# Side-chain edits to a minibinder against ribosomal protein bL25

A leucine in a loop of the target, the large ribosomal subunit protein bL25 from Actinomycetota, lies against both phenylalanine and arginine side chains of a 94-residue minibinder. All structures described here are predictions, and every effect on binding is computed from them rather than measured.

Target sequence: MDVTLTANVGRTTGSRPSNRLRDEGQIPGVLYGLGGDAITLAVDRRELRQALTTDAGLNAIITLDVDGSDELCIVRELQRHPIRNDVVHVDFIRVDPNAEILVEVPLVLEGEAKQVLAEQGVVDQVHYTLSVYAKPSAIPNELVIDVSEMAVGDTITVADLTLPSGARTEAEPDEVLVTASVTRAALEEEGEEAAEGEEGAEGEAAEGGDAEDAGGEAAEASDES

Starting binder: MNRREREYAARHMQELRREILREFPSAAGRGLRLNRIVLENPETGRREYRYSITFLDRDGEPVFFFILLNEESSIREFERRYREMREEIFRILR

Modelled complex:
């Protein structure tokens, strides 16, 4: 979705002129980046709010009309009034729409790994983000990893992900994102004391541990770290 | 912040989302969204990490929070900003 704002340039600087702008429904701001000159500007409060309430939110690519010339930008920072919570200042940073940017996208686990639970195992999330290159318009909000079909001993790697169109990663395809392993409680029943590697007696992993569907350190205690 | 510290921050943001939904189940229908983006600071060429959370308040108005950090930011700085943000979010959702 294209988002457009009209910027008014040539505002006088200082706190008094800025307060006058806010009283007239304008929000003072600055546009900078990509080696260009910093531009002091003002934007309409209602237009800014509308631009930021899209599905992209604060990641929205904004076309800023500066005296008839378009500047592509993204909000870098907003300053809100401490009591009213309305926006009192905005920083825009120029972006290149044809250049990929690096985004760390949340990895969200979905589903219930019933076979893992039945084997007294746990699903362990090794990474909580994936670094993704995408043009600003193609940035995914999250990547879902379905763990429903996992069994103890399974892993889900970067190669197993389906990235949305326009997103790519330079992460190694073999990089492990999720593992399914035996809990510390199960290891204790077999005489393996993985828990001594846990700092503190209750870490709290080993004491009375039940099979839980919870993320945590890998339970294979053969690793000394 | 190195990769390990960024993963720590990401985990805490996801935990905050889960906590919000646990304490305020109605938030599930109020557009609760997490975002992370890397911005290149145009003056230094160094990367900045913007962690944000957005949702609709009780009146249906959008609320925006973010934590802007860089490669030199400490986990302590993230934790301080996180606690402040959490307090404000819970105040708004109450």
């Amino acid at each position: 979705m294209d988002v457009t704002l009209t910027a008014n340039v040539g505002r006088t600087t200082g706190s008094r002129p800025s307060n006058r702008l806010r009283d007239e429904g304008q929000i003072p701001g600055v546009l900078y980046g990509l080696g260009g000159d910093a531009i002091t500007l003002a934007v309409d409060r209602r237009e800014l709010r509308q631009a930021l309430t899209t599905d992209a939110g604060l990641n929205a690519i904004i076309t800023l009309d500066v005296d008839g010339s378009d500047e592509l930008c993204i909000v870098r920072e907003l300053q809100r009034h401490p009591i009213r919570n309305d926006v009192v200042h905005v920083d825009f940073i120029r972006v290149d729409p044809n250049a990929e940017i690096l985004v760390e996208v949340p990895l969200v686990l979905e589903g219930e790994a019933k076979q893992v639970l039945a084997e007294q195992g746990v699903v362990d999330q090794v990474h909580y983000t994936l670094s993704v290159y995408a043009k600003p318009s193609a940035i995914p909000n999250e990547l879902v990893i379905d763990v429903s079909e996992m069994a103890v001993g399974d892993t889900i790697t970067v190669a197993d992900l389906t990235l949305p169109s326009g997103a790519r990663t330079e992460a190694e395809p073999d990089e492990v994102l999720v593992t399914a392993s035996v809990t510390r409680a199960a290891l204790e029943e077999e005489g393996e004391e993985a828990a001594e590697g846990e700092e503190g007696a209750e870490g709290e992993a080993a004491e009375g541990g039940d099979a839980e569907d919870a993320g945590g350190e890998a339970a294979e205690a053969s690793d000394e770290s | 912040m190195n990769r390990r510290e960024r993963e720590y921050a990401a985990r805490h943001m996801q935990e905050l989302r889960r906590e919000i939904l646990r304490e305020f189940p109605s938030a599930a229908g109020r557009g609760l969204r997490l975002n992370r983006i890397v911005l290149e600071n145009p003056e230094t060429g160094r990367r900045e990490y913007r962690y944000s959370i957005t949702f609709l308040d009780r009146d249906g108005e959008p609320v925006f929070f973010f934590i802007l950090l860089n490669e030199e930011s400490s986990i302590r700085e993230f934790e301080r900003r996180y606690r402040e943000m959490r307090e404000e979010i819970f105040r708004i959702l109450r």

The binder's strands cover this leucine, L58, and its surroundings, while its first helix reaches target E104 and Y128.

## 1. R36G

Binder R36, in strand 1, rests against target E104, P106 and T129. Replacing it with glycine is predicted to boost binding, and the edit is kept. The G36 backbone hydrogen-bonds to target N59, which binder I37 now also touches. Removing the long side chain may let the strand settle closer.

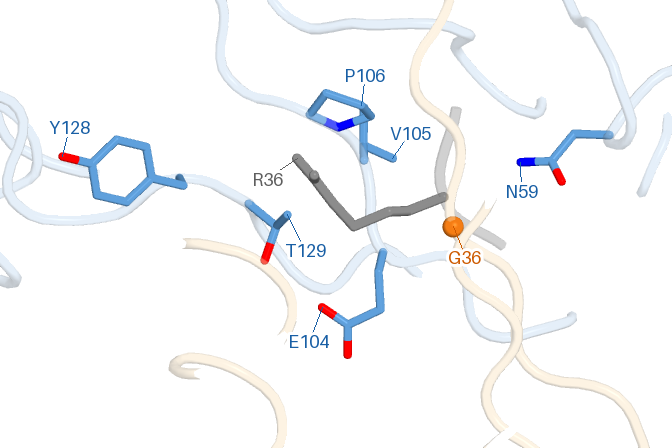
R36G is shown near target N59, E104, P106 and T129, with the old side chain gray, the new residue orange and the target blue. The close-ups each come from a single predicted structure, whose polar contacts are dashed; the text follows the consensus of the predictions, so the two can differ.

## 2. Q14S/R50M/P62E

In helix 1, Q14 contacts target L107 and Y128. R50, in strand 2, hydrogen-bonds to target N59 and the backbone of L58 and V75, while P62, in strand 3, lies on target R49 and T53. Computed binding goes down sharply, and the edits are dropped. No reliable complex emerges. Methionine cannot replace arginine's hydrogen bonds, but any of the edits could be responsible.

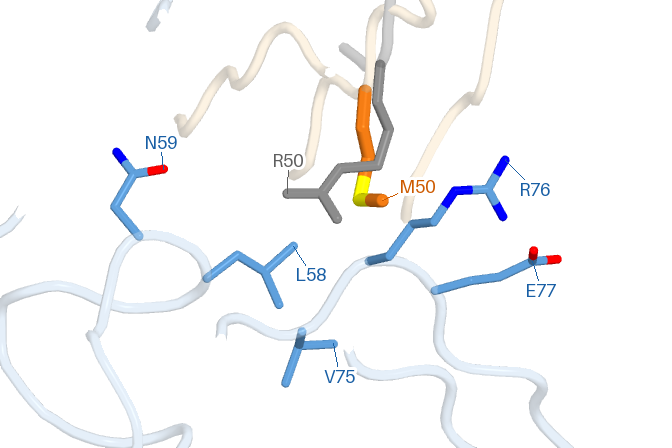
R50M is shown with target L58, N59 and V75.

## 3. I37R/R47K

I37, in strand 1, touches target N59, and R47, in strand 2, grazes target L102. The pair is expected to hurt binding and is discarded. Both contacts persist, but binder L39 loses target R76 and binder F64 loses target V87. A charge at position 37 may sit poorly among nearby hydrophobic residues.

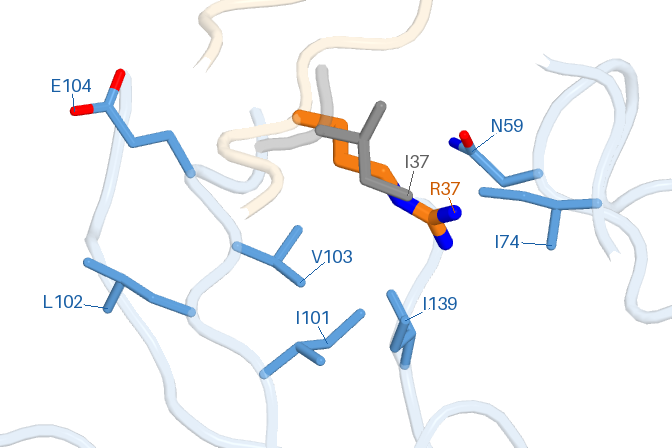
I37R is shown among target N59, I74, I101 and V103.

## 4. R6M/V63L/F64D

Helix residue R6 brushes target E104. In strand 3, V63 skims target R80, and F64 nestles among target L52, L58, L78 and V87. These edits are predicted to diminish binding and are not kept. M6 has no stable partner, L63 meets target N85, and D64 forms a salt bridge with target R80 but retains only L58 from the hydrophobic cluster. The ion pair probably cannot repay the lost packing.

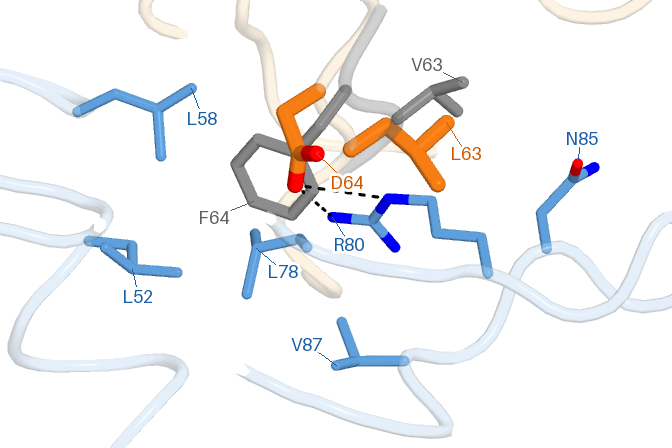
F64D and V63L are shown with target L52, L58, R80 and N85.

## 5. G60Y/F64K

The backbone of G60, in strand 3, hydrogen-bonds to target R49, and F64 occupies the hydrophobic cluster. Computed binding goes far down, so the best design so far stands. Y60 finds no lasting contact, and K64 keeps target L52 and L58 but leaves L78 and V87. Lost hydrogen bonds, including some from strand 1, and a charge in nonpolar surroundings may both contribute.

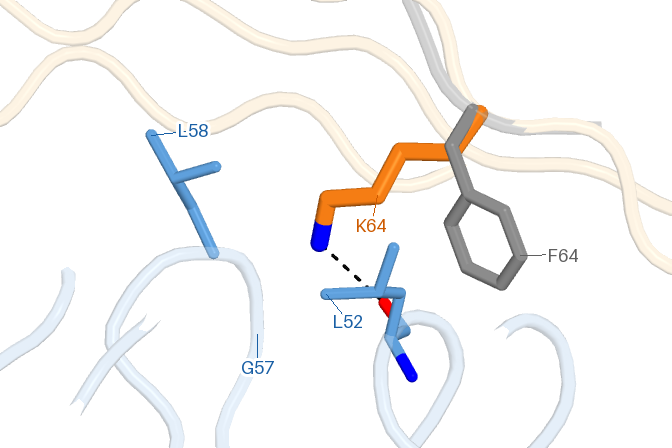
F64K is shown near target L52, G57 and L58, with the old binder laid onto the new pose.

## 6. P42L/Y51K

Loop residue P42 leans on target Y32, while Y51, in strand 2, just reaches target E104. The change is expected to hurt binding greatly and is set aside. The binder can no longer be placed with confidence, so contacts offer no explanation. A loosened loop or a destabilized sheet is possible.

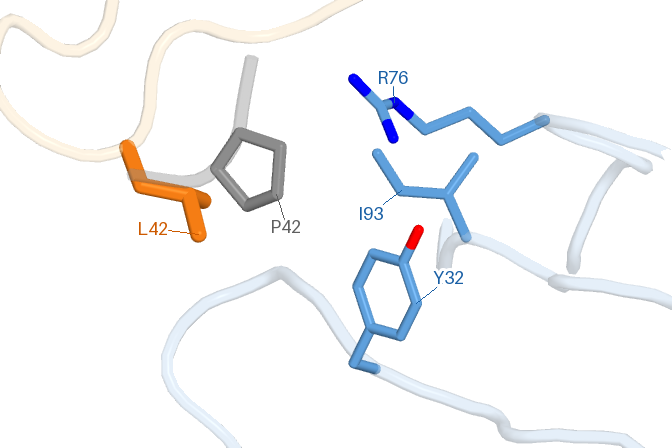
P42L is shown near target Y32, R76 and I93, with the variant laid onto the earlier pose.

## 7. A10S/N35Q

A10, in helix 1, lightly touches target Y128 and T129. N35, in strand 1, contacts target N59 and hydrogen-bonds to the A56 backbone. Computed binding goes up, and both edits are carried forward. Q35 bonds to the backbone of target A56 and L58 and lies against G57, whereas S10 only grazes target T129. The longer amide plausibly fits this loop better, though its effect is not isolated.

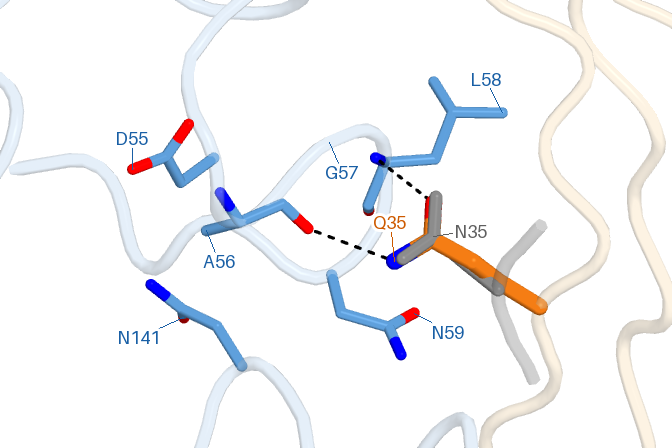
N35Q is shown beside target A56, G57, L58 and N59.

## 8. R11Y/F64I

Helix residue R11 has no regular partner, while F64 contacts the cluster and bonds through its backbone to target R80. Together the edits are predicted to diminish binding, and neither is retained. Y11 gains target Y128, and I64 keeps the old contacts except V87. Hydrophobicity without phenylalanine's reach may be insufficient.

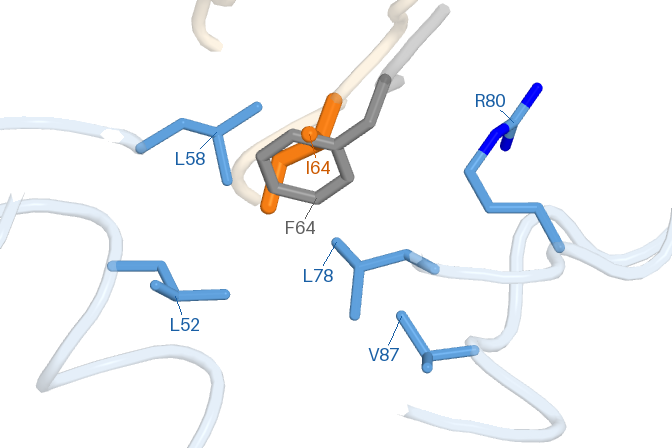
F64I is shown with target L52, L58, L78 and V87.

## 9. Q35A/F64H

Binder Q35 holds the target's A56–L58 loop, and F64 sits in the adjoining cluster. Computed binding goes down steeply, and the variant is rejected. A35 loses the loop hydrogen bonds and merely brushes target N59, while the more polar H64 loses target V87. Weakening these neighbouring anchors together could explain the size of the drop.

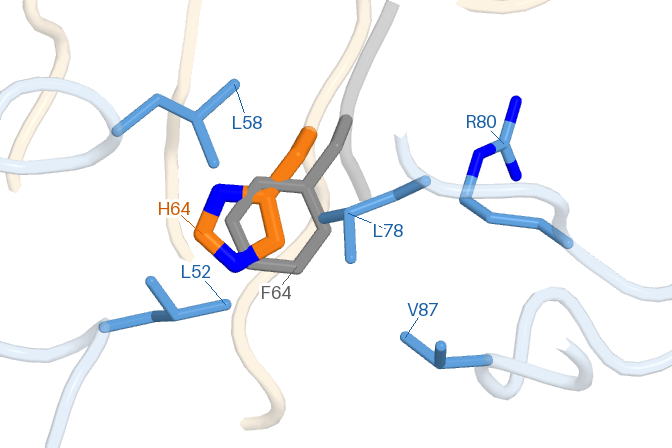
F64H is shown with target L52, L58, L78 and V87.

## 10. E40D/E48D

E40, in strand 1, skims target I93, and E48, in strand 2, forms a salt bridge with target R76. Shortening both is expected to help binding, and the variant becomes the best design so far. Those contacts survive, while binder I37 gains target I101 and binder L39 gains target I74. The shorter acids may allow closer packing nearby without sacrificing charge.

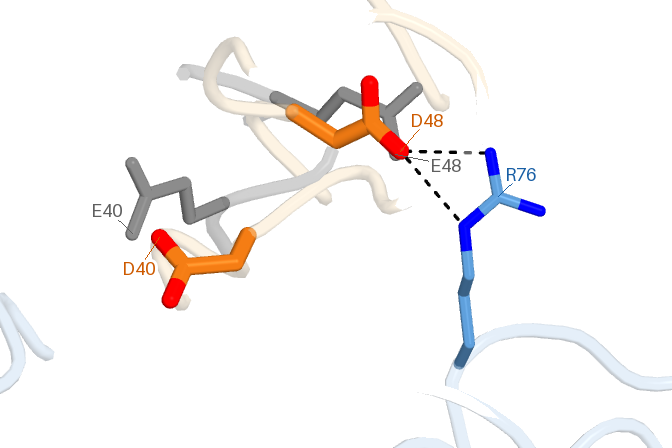
E48D and E40D are shown with target R76.

## 11. F66N

F66, in strand 3, lies against target L58 and L78. This single edit is predicted to diminish binding severely and is dropped. N66 touches target E77 instead, the binder shifts, and its G36 and I37 lose target N59. The ring's hydrophobic packing probably helps hold the whole sheet in position.

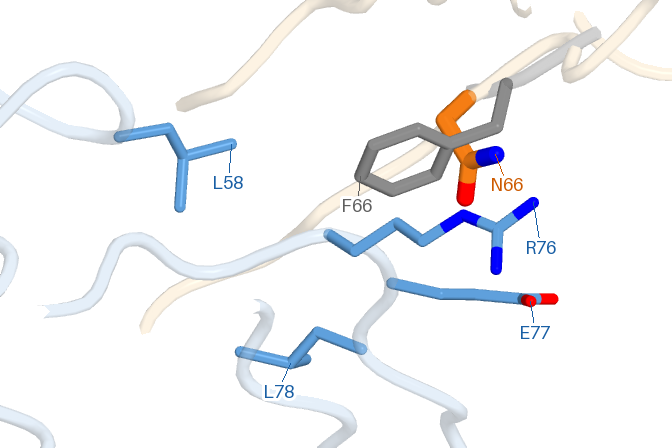
F66N is shown with target L58, E77 and L78.

## 12. R6Y/V38A

R6 grazes target L102, and V38, in strand 1, packs against that residue and pairs with its backbone. Computed binding stays about level, and the edits are not adopted. Y6 makes no persistent contact. A38 loses the packing but keeps the backbone hydrogen bond, which may matter more here.

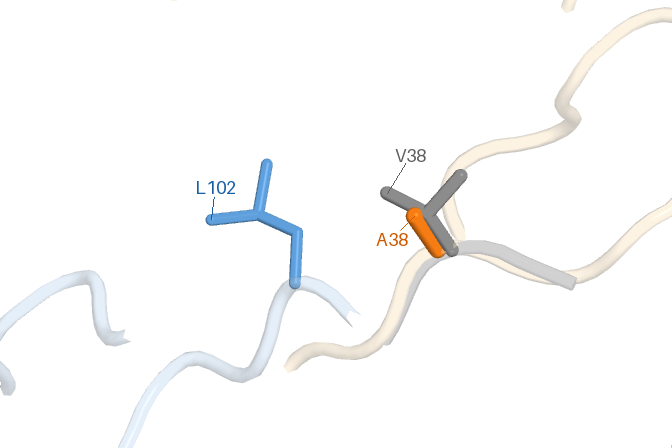
V38A is shown beside target L102.

## 13. R6Y/V63R

R6 again starts at the edge of target L102, and V63 rests on target N85. The combination is expected to hurt binding and is left behind. Y6 and R63 only skim target E104 and N85, respectively, and binder F64 loses target V87. The arginine may disturb its neighbour's seating.

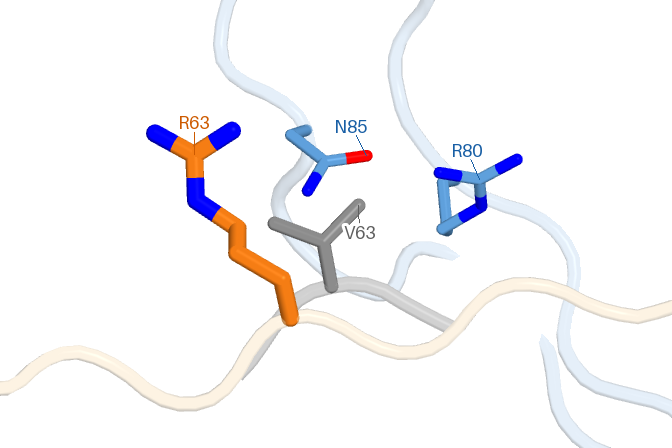
V63R is shown with target R80 and N85.

## 14. R18W/R22V

In helix 1, R18 hydrogen-bonds to the backbone of target V126 and lies on Y128, while R22 lacks a steady partner. Computed binding goes down by a large margin, and both arginines stay. No dependable binding arrangement is predicted. Loss of the R18 hydrogen bond or a change in the helix itself might be responsible.

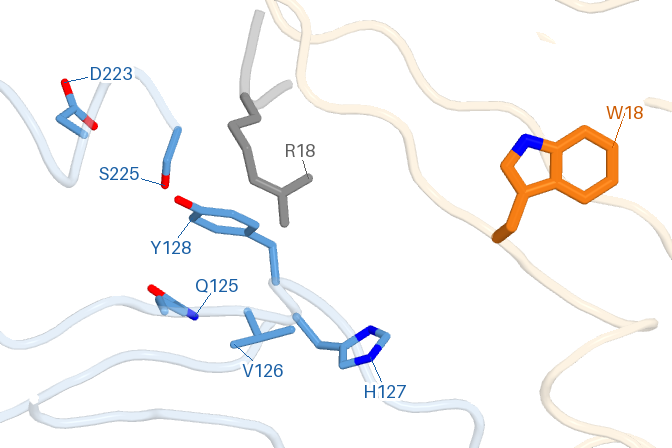
R18W is shown near target V126, H127 and Y128, with the variant laid onto the earlier pose.

## 15. R6Y/Q14E/L34Y

R6 brushes target L102, Q14 hydrogen-bonds to target H127, T129 and the Y128 backbone, and L34, in strand 1, rests on target T129. The set is predicted to boost binding and is kept. Y6 now packs against target L102 and E104 and hydrogen-bonds to the latter. E14 lies on target Y128, while Y34 makes only light contact. Because R6Y brings no predicted gain in its earlier pairings, its fit may depend on the accompanying edits.

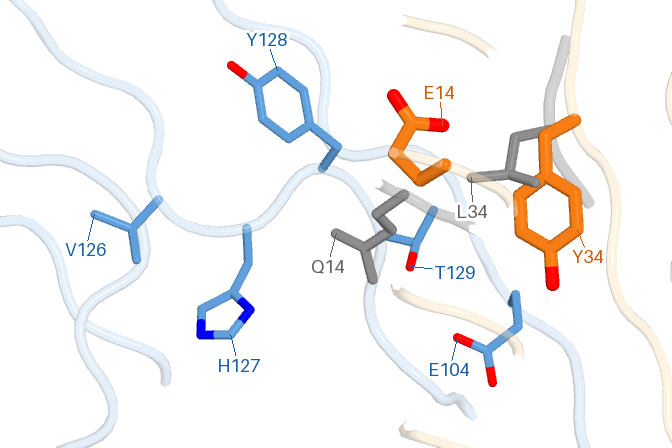
Q14E and L34Y are shown with target E104, H127, Y128 and T129.

## What the target wants from a binder

The overall best design carries R6Y/A10S/Q14E/L34Y/N35Q/R36G/E40D/E48D. Its interface is confidently modelled, and its predicted binding is far better than the starting design's.

Final binder: MNRREYEYASRHMEELRREILREFPSAAGRGLRYQGIVLDNPETGRRDYRYSITFLDRDGEPVFFFILLNEESSIREFERRYREMREEIFRILR

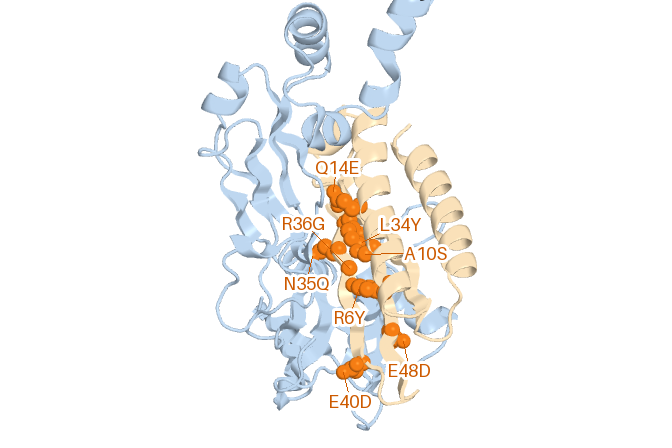
The final complex is shown with the target pale blue, the binder pale orange and side chains that differ from the start as orange spheres.

The predictions favor phenylalanines at binder positions 64 and 66, over the hydrophobic surface around target L58 and L78. The evidence is direct for F66, whereas F64 changes only alongside other edits. They also favor glycine at 36 and, from combined edits, glutamine at 35 for the target's loop backbone, short acids at 40 and 48, the latter paired with target R76, and Y6 together with E14 and Y34.

Binder position 38 appears to tolerate a smaller side chain while its backbone pairing holds. The predictions disfavor polar or smaller replacements for the phenylalanines and, less certainly, arginine at 37 or 63. Binder R18, P42 and R50 are prudent to retain, since the variants that replace them, each with other edits, yield no reliable complex.